# Designing a minibinder against an ABM domain-containing protein

The target, an ABM domain-containing protein: MLVKVGFAVLYRWRLKPGREKSFVETWAKMTELIKEQCGGLGSRLHQLEDGTWAAYAQWPDRETWAAMQGRDSIDKIASAQMREAIEESFEPVLMVPVKDLLLFD

The starting binder: VAELSPRERARKFLRFLAELRELAEEMLEEALREGMSPEEAEREFRERAGEIRRRALEETDVGPGGGNLDMFYEAFVRAFLRRLEEARERQ

In silico complex, binder last:
């Protein structure tokens, strides 16, 4: 049974120099909690060639994602630590999948 | 004090995003038309977007400190200023 991805978000950030390890650790903690408690379907974090960072996050639908955004954080300490590492947040790109050919069993 | 349903939380957050997006488009046109400096444009955008943020804090279940609303607010400010800079470089 495949879980249907109906919505995706591409986040991008510039991080403060020297805060990369803290960002990765707290991002991972938050991502696991989002999967466990908020209906998220996972995310992948990437470093771009220009030194900025991007995360592709997938969700069952826009409503599930937006409902998480409209509530208090599930881990306020980890969330605050993650944000403290960020120098600049770029506008997230919101996406609706049209065709999904990712490699899955 | 009653918590919002997931559907209502989603609706109010999506309204917040839509209002910021609409404001950014309106103010980009205004800033270009009036020749605003980057500092002037940022001040004006933050003032207007700040009202949108304040209402969103009142209408959603986001706790003190603003949470994800603040992240989106700051991202929209930076995106607005970047778009303004890019538009002027093309003139």
């Amino acid at each position: 049974m495949l879980v249907k991805v109906g919505f995706a978000v591409l986040y991008r950030w510039r991080l403060k120099p020297g805060r990369e390890k803290s960002f990765v650790e707290t991002w991972a903690k938050m991502t696991e909690l989002i999967k466990e408690q908020c209906g998220g379907l996972g995310s992948r974090l990437h470093q771009l060639e220009d030194g900025t960072w991007a995360a592709y996050a997938q969700w069952p639908d826009r409503e599930t994602w937006a409902a998480m955004q409209g509530r208090d954080s599930i881990d306020k300490i980890a969330s605050a630590q993650m944000r403290e590492a960020i120098e600049e947040s770029f506008e997230p790109v919101l996406m609706v999948p049209v065709k999904d050919l990712l490699l899955f069993d | 004090v009653a918590e919002l349903s997931p559907r209502e939380r989603a609706r109010k957050f999506l309204r917040f995003l839509a209002e910021l997006r609409e404001l950014a488009e309106e103010m980009l046109e205004e800033a270009l038309r009036e020749g605003m400096s980057p500092e002037e444009a940022e001040r004006e955008f933050r003032e207007r977007a700040g009202e949108i943020r304040r209402r969103a804090l009142e209408e959603t279940d986001v706790g003190p400190g603003g949470g994800n609303l603040d992240m989106f607010y700051e991202a929209f400010v930076r995106a607005f200023l970047r778009r303004l800079e890019e538009a002027r470089e093309r003139q």

All structures and effects described here come from computer predictions of the interface, not from measurements.

## 1. Binder positions 14, 17 and 79

The first mutant changes L to E at position 14, L to F at position 17 and A to T at position 79. It is predicted to strengthen binding and becomes the current lead. Where leucine merely rests against target R62, E14 forms a salt bridge. The larger F17 trades target W65 for P92 and L94, while T79 only grazes target E91. Charge pairing and nonpolar contact may both contribute.

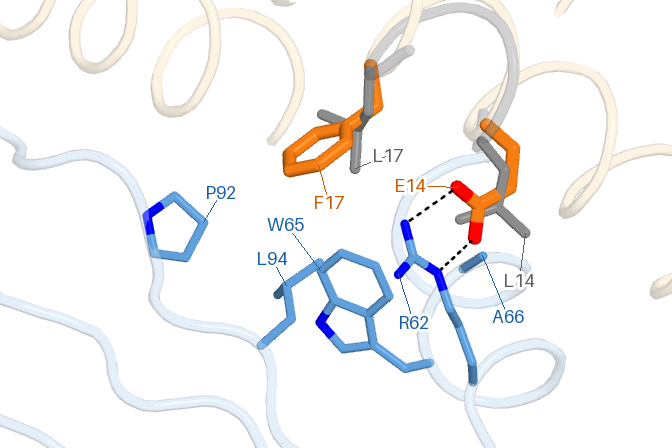
L to E at position 14 and L to F at position 17, with old side chains gray, new ones orange and target R62, W65, A66, P92 and L94 blue. Here and below, any dashes link polar atoms that lie close in one sampled model; the description keeps to bonds found in a majority of the models.

## 2. Binder positions 6, 68 and 74

With P to F at position 6, N to P at position 68 and E to D at position 74, predicted affinity decreases. F6 gains contact with target E63, T64 and A67, but proline cannot donate the hydrogen bond that binder N68 makes to target Q69, and D74 finds no partner. Binder D61 also loses its backbone bond to target D72, suggesting a disturbed loop.

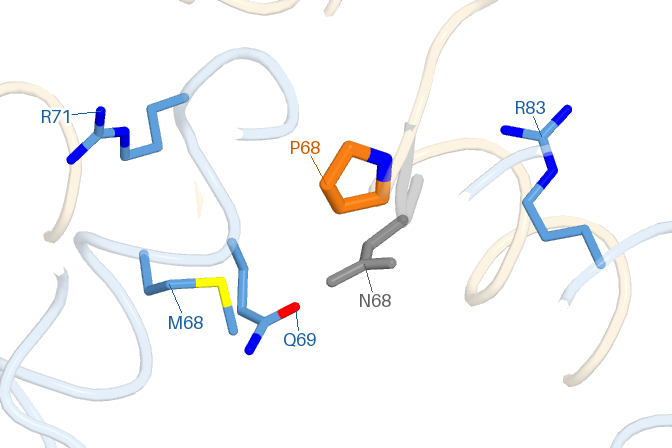
N to P at position 68, with target M68, Q69, R71 and R83.

## 3. Binder positions 6 and 57

Pairing P to F at position 6 with L to R at position 57 leaves predicted affinity about the same. The ring again lies against target E63, T64 and A67, and neither residue at 57 engages the target. Added contact need not bring a gain.

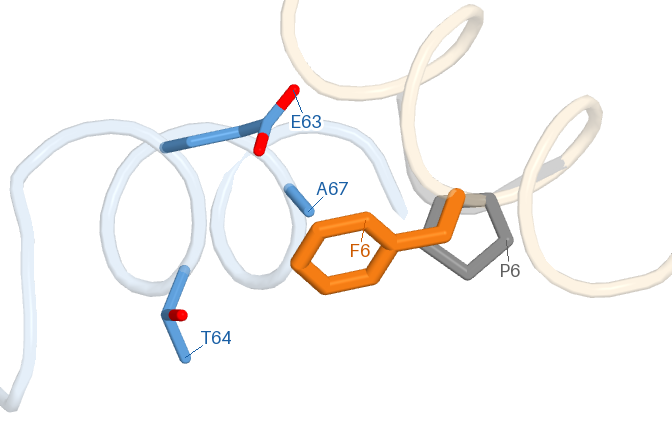
P to F at position 6, with target E63, T64 and A67.

## 4. Binder positions 10 and 72

Changing A to L at position 10 and F to W at position 72 is computed to be strongly unfavorable. No reliable complex emerges. In the current lead, A10 nestles against target E63, A66 and A67, and F72 among target Y11, W65, Q69 and P92. Either enlargement could crowd its site.

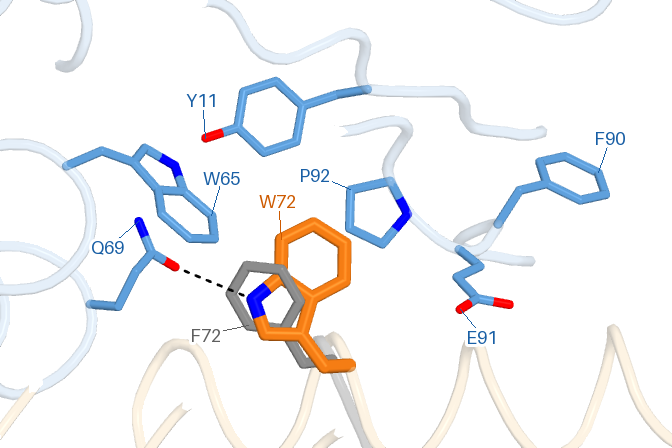
F to W at position 72, with target Y11, W65, Q69 and P92.

## 5. Binder positions 10 and 74

A mutant with A to V at position 10 and E to S at position 74 is predicted to weaken binding greatly, and its placement is uncertain. Binder E74 only brushes target S89, so suspicion falls on position 10. Branched valine, like leucine, probably needs more room than the target helix allows.

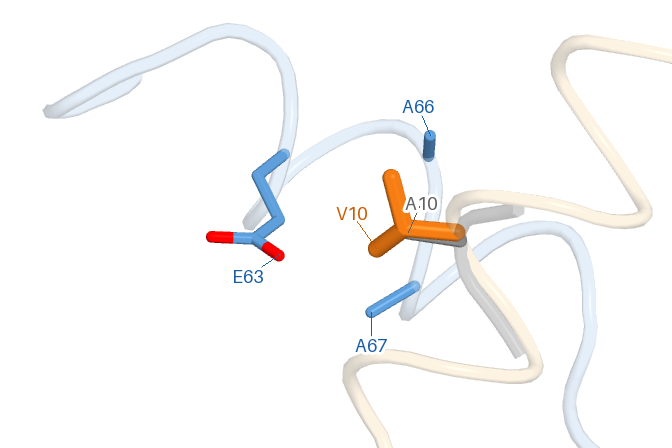
A to V at position 10, overlaid on the current lead's pose, with target E63, A66 and A67.

## 6. Binder positions 17 and 71

Together, F to H at position 17 and M to F at position 71 decrease predicted affinity. The more polar H17 gives up close contact with target P92 and L94. F71 leaves target Y11 for M82, R83 and I86, and binder D61 loses its backbone bonds to target G70 and D72. Either mutation could be responsible.

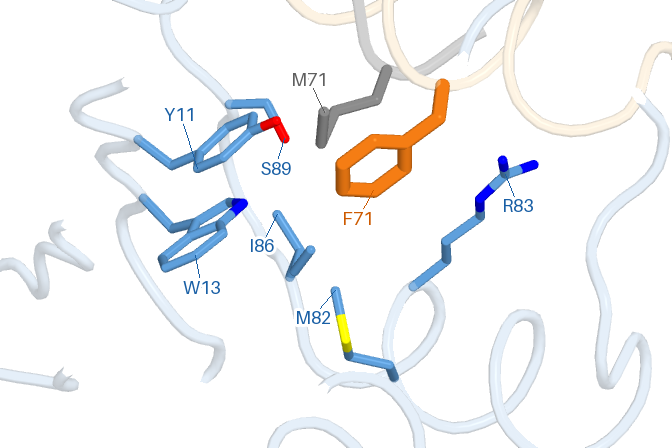
M to F at position 71, with target Y11, M82, R83 and I86.

## 7. Binder positions 13 and 68

After F to G at position 13 and N to Y at position 68, predicted affinity decreases sharply, leaving no dependable model of the complex. Glycine removes the ring covering target W65, A66 and Q69 and may destabilize the binder's first helix. Tyrosine adds bulk where N68 bonds to target Q69. Their effects cannot be separated.

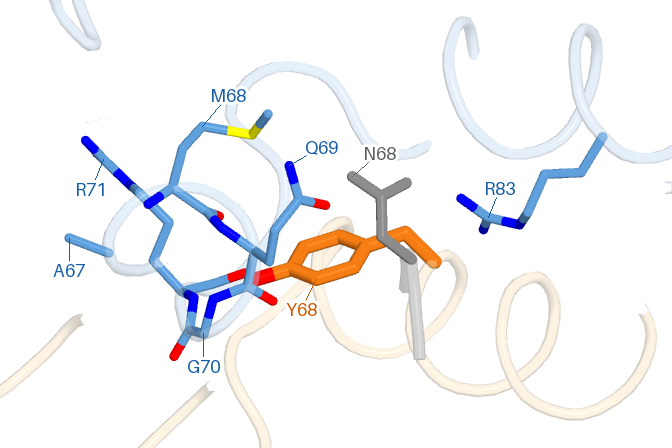
N to Y at position 68, overlaid on the current lead's pose, with target M68, Q69 and R71.

## 8. Binder positions 63 and 78

The combination of G to E at position 63 and R to S at position 78 is computed to be favorable and becomes the current lead. E63, in the binder's loop, forms a salt bridge with target K76 and a backbone hydrogen bond to target D72, despite that residue's like charge. S78 largely releases target E88.

The loop also changes partners: D61 loses its backbone bonds, while G65 bonds to target R83 and G66 to target S73. This new polar network plausibly outweighs the losses.

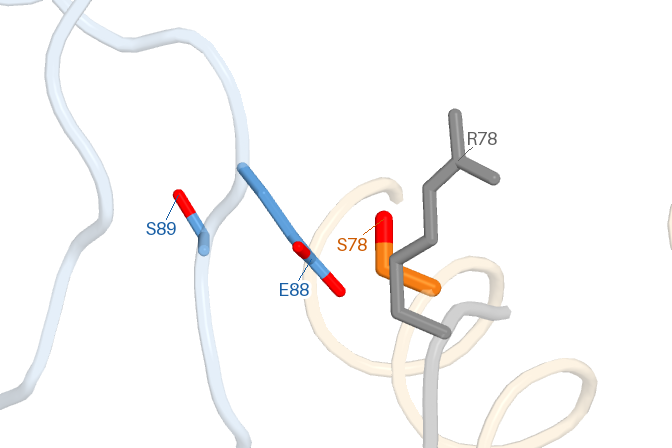
R to S at position 78, with target E88 and S89.

## 9. Binder positions 9, 67 and 79

This mutant carries R to A at position 9, G to F at position 67 and T to I at position 79, and is predicted to weaken binding. In the current lead, R9 and T79 hydrogen-bond to the target backbone at G70 and E91, respectively. Their nonpolar replacements keep contact but cannot make those bonds, a likely cost. F67 offers little in return, only skimming target S73.

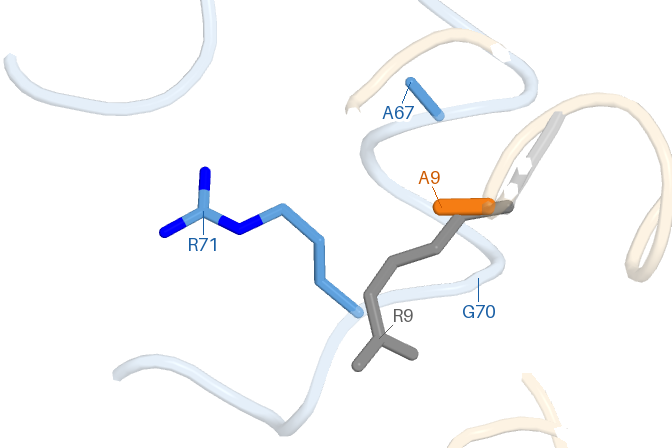
R to A at position 9, with target A67, G70 and R71.

## 10. Binder positions 7, 69 and 75

Introducing R to V at position 7, L to K at position 69 and A to D at position 75 causes a large decrease in predicted affinity. The mutant cannot be placed reliably, so explanations rest on the current lead. Valine forfeits the salt bridge to target E63, and aspartate puts a charge where a methyl group meets target S89, near acidic residues. Binder L69 has little target contact to lose.

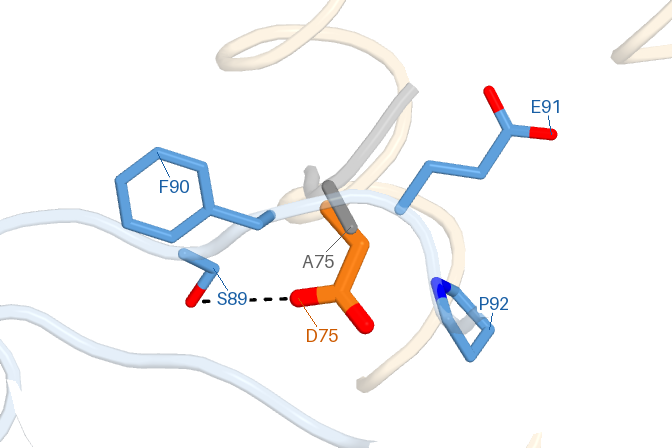
A to D at position 75, with target S89, F90, E91 and P92.

## 11. Binder positions 21 and 66

The mutations R to W at position 21 and G to D at position 66 are together computed to be highly unfavorable, with no trustworthy bound structure. Tryptophan cannot replace the salt bridge from R21 to target E91. Binder G66 bonds backbone to backbone with target S73, perhaps in a geometry that suits glycine best.

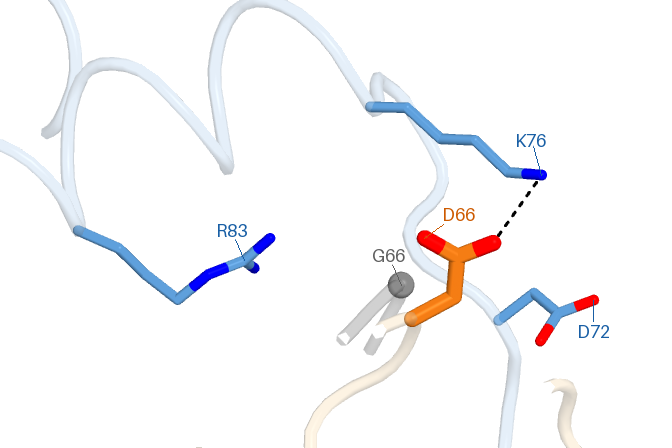
G to D at position 66, with target D72, K76 and R83.

## 12. Binder positions 60 and 74

With T to L at position 60 and E to D at position 74, predicted affinity increases, and both mutations are kept. L60 settles against target G70, and D74 forms a salt bridge with target R83 that the longer glutamate lacks. Binder N68 shifts its hydrogen bonding from target Q69 to the backbone of M68 and R71. D74 has no partner in mutant 2, so its bridge seems to depend on context.

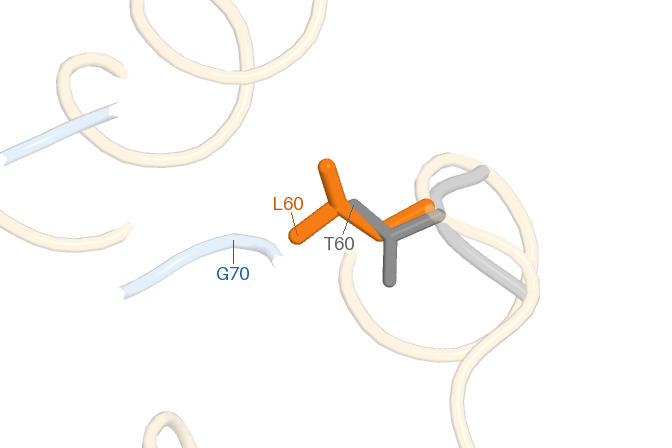
T to L at position 60, with target G70.

## 13. Binder positions 18, 67 and 71

Combining A to S at position 18, G to S at position 67 and M to F at position 71 is predicted to strengthen binding, and this mutant becomes the current lead. The serines make little or no contact. Whereas methionine leans only on target R83, F71 spreads across S79, M82, R83 and I86, making it the likeliest contributor. In hindsight, H17 may explain mutant 6, although the backgrounds differ.

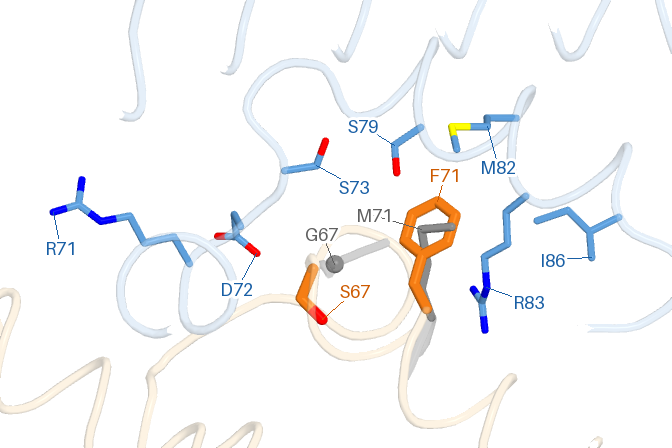
M to F at position 71 and G to S at position 67, with target S73, S79, M82, R83 and I86.

## 14. Binder positions 24 and 30

Changing A to S at position 24 and E to K at position 30 is computed to be roughly neutral, so the current lead stands. Both sites lie on the first helix, without lasting target contact before or after.

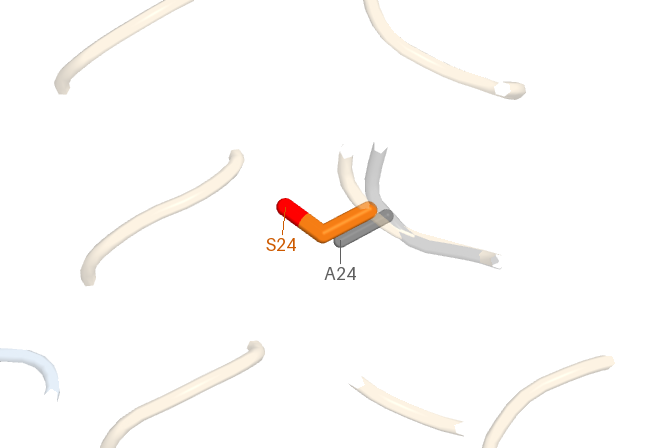
A to S at position 24, with no target residue nearby.

## 15. Binder positions 6, 61 and 72

With P to F at position 6, D to R at position 61 and F to H at position 72, predicted affinity hardly moves. H72 loses target Y11 and P92 but keeps W65 and hydrogen-bonds to Q69, possibly an even trade. F6 repeats its earlier contacts, and R61, like aspartate, only grazes target D72. None is kept.

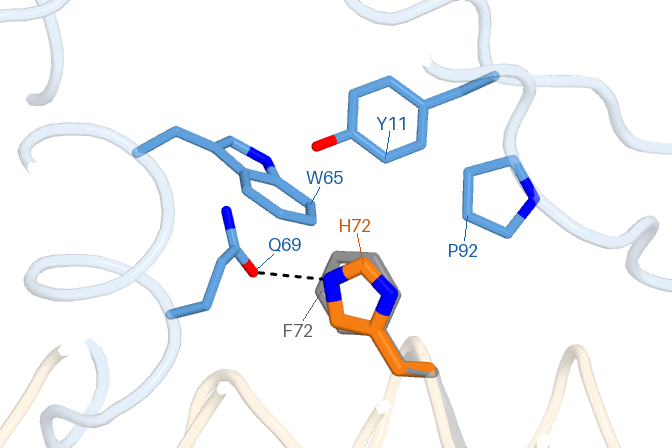
F to H at position 72, with target Y11, W65, Q69 and P92.

## 16. Binder positions 29 and 54

The mutations E to A at position 29 and R to E at position 54 have no appreciable effect on predicted binding and are set aside. Both alter charge at sites that do not engage the target.

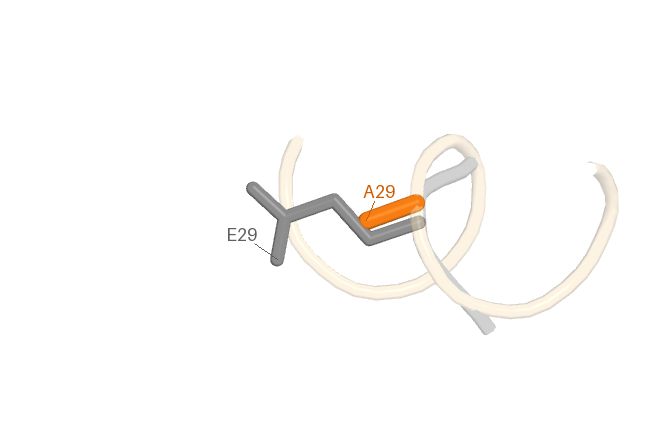
E to A at position 29, with no target residue nearby.

## 17. Binder positions 6 and 51

Alongside E to A at position 51, P to F at position 6 leaves predicted affinity essentially unchanged, and the current lead stays. Position 51 is off the interface, so this again suggests that covering target E63, T64 and A67 with a ring adds little.

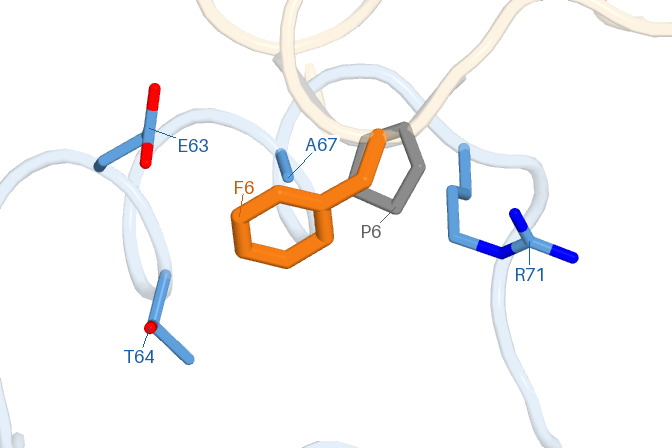
P to F at position 6, with target E63, T64, A67 and R71.

## 18. Binder positions 6, 68 and 72

A mutant joining P to F at position 6, N to P at position 68 and F to H at position 72 is computed to be about neutral and is not adopted. P68 loses the bonds to the target backbone but rests against target M68 and Q69. Binder H72 bonds to target Q69 and binder G66 switches from target S73 to S79, which may compensate.

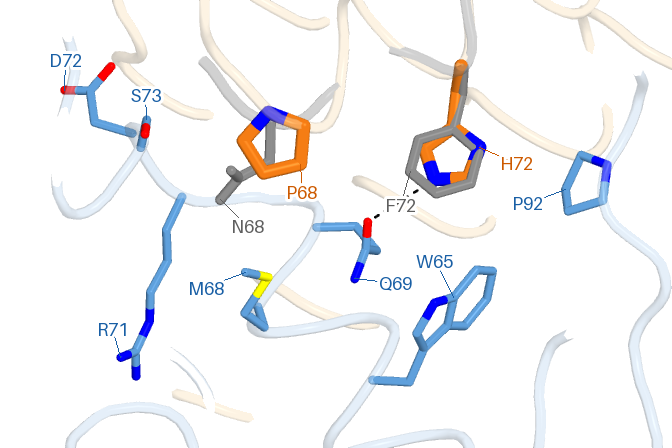
N to P at position 68 and F to H at position 72, with target W65, M68, Q69 and R71.

## 19. Binder positions 68 and 82

Pairing N to P at position 68 with R to H at position 82 is predicted to weaken binding. P68 again sheds hydrogen bonds. The shorter H82 loses the salt bridge to target E88, contact with F90 and the bond to the S89 backbone. Since mutant 18 tolerates proline, losing binder R82 is a likely cause, though proline may cost more without H72.

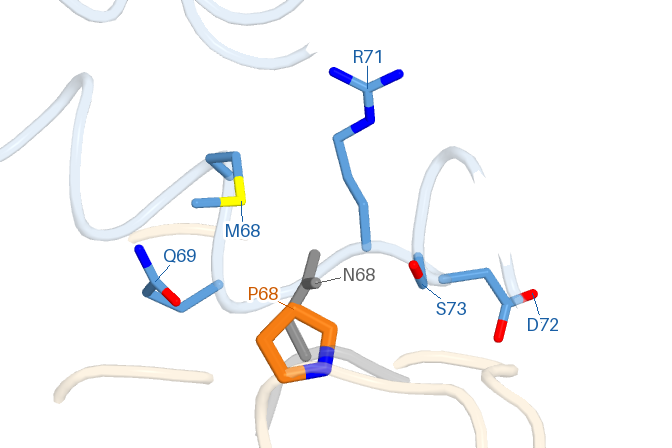
N to P at position 68, with target M68, Q69, R71, D72 and S73.

## The resulting design and what the target wants

Mutant 13 is the best design overall, with predicted binding far stronger than at the start.

Its sequence: VAELSPRERARKFERFFSELRELAEEMLEEALREGMSPEEAEREFRERAGEIRRRALEELDVEPGGSNLDFFYDAFVSTFLRRLEEARERQ

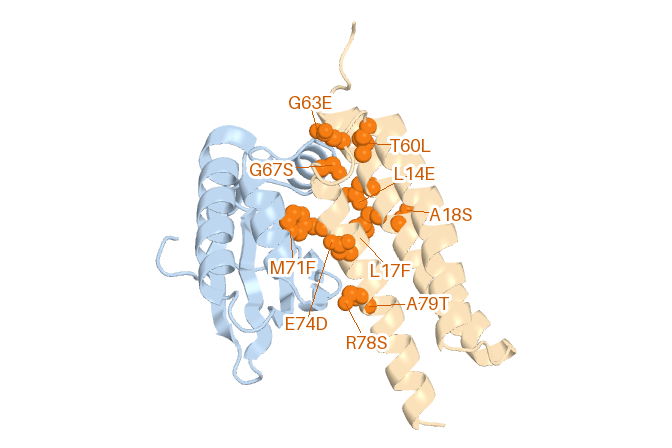
The whole final complex, with the target pale blue, the binder pale orange and side chains that differ from the start as orange spheres.

The predictions favor aromatic binder residues on the target's nonpolar patches: F13 and F72 around target W65, F17 on target P92 and L94, and F71 against target M82 and I86. Histidine appears tolerable at 72. Position 10 seems to need a small side chain, and leucine suits position 60 beside target G70.

Around these, they favor complementary charges: binder R7, R21 and R82 with target E63, E91 and E88, and binder E14, E63 and D74 with target R62, K76 and R83, respectively. Polar binder residues R9, N68, S78 and T79, along with the G66 backbone, hydrogen-bond to the target's main chain.

Because mutations come in groups, these preferences remain inferences. The predictions argue against bulk at binder position 10, removing the phenylalanines at 13 or 17, acidic residues at 66 or 75, and giving up salt bridges or backbone bonds without compensation. A ring at position 6 and changes away from the interface offer no computed gain.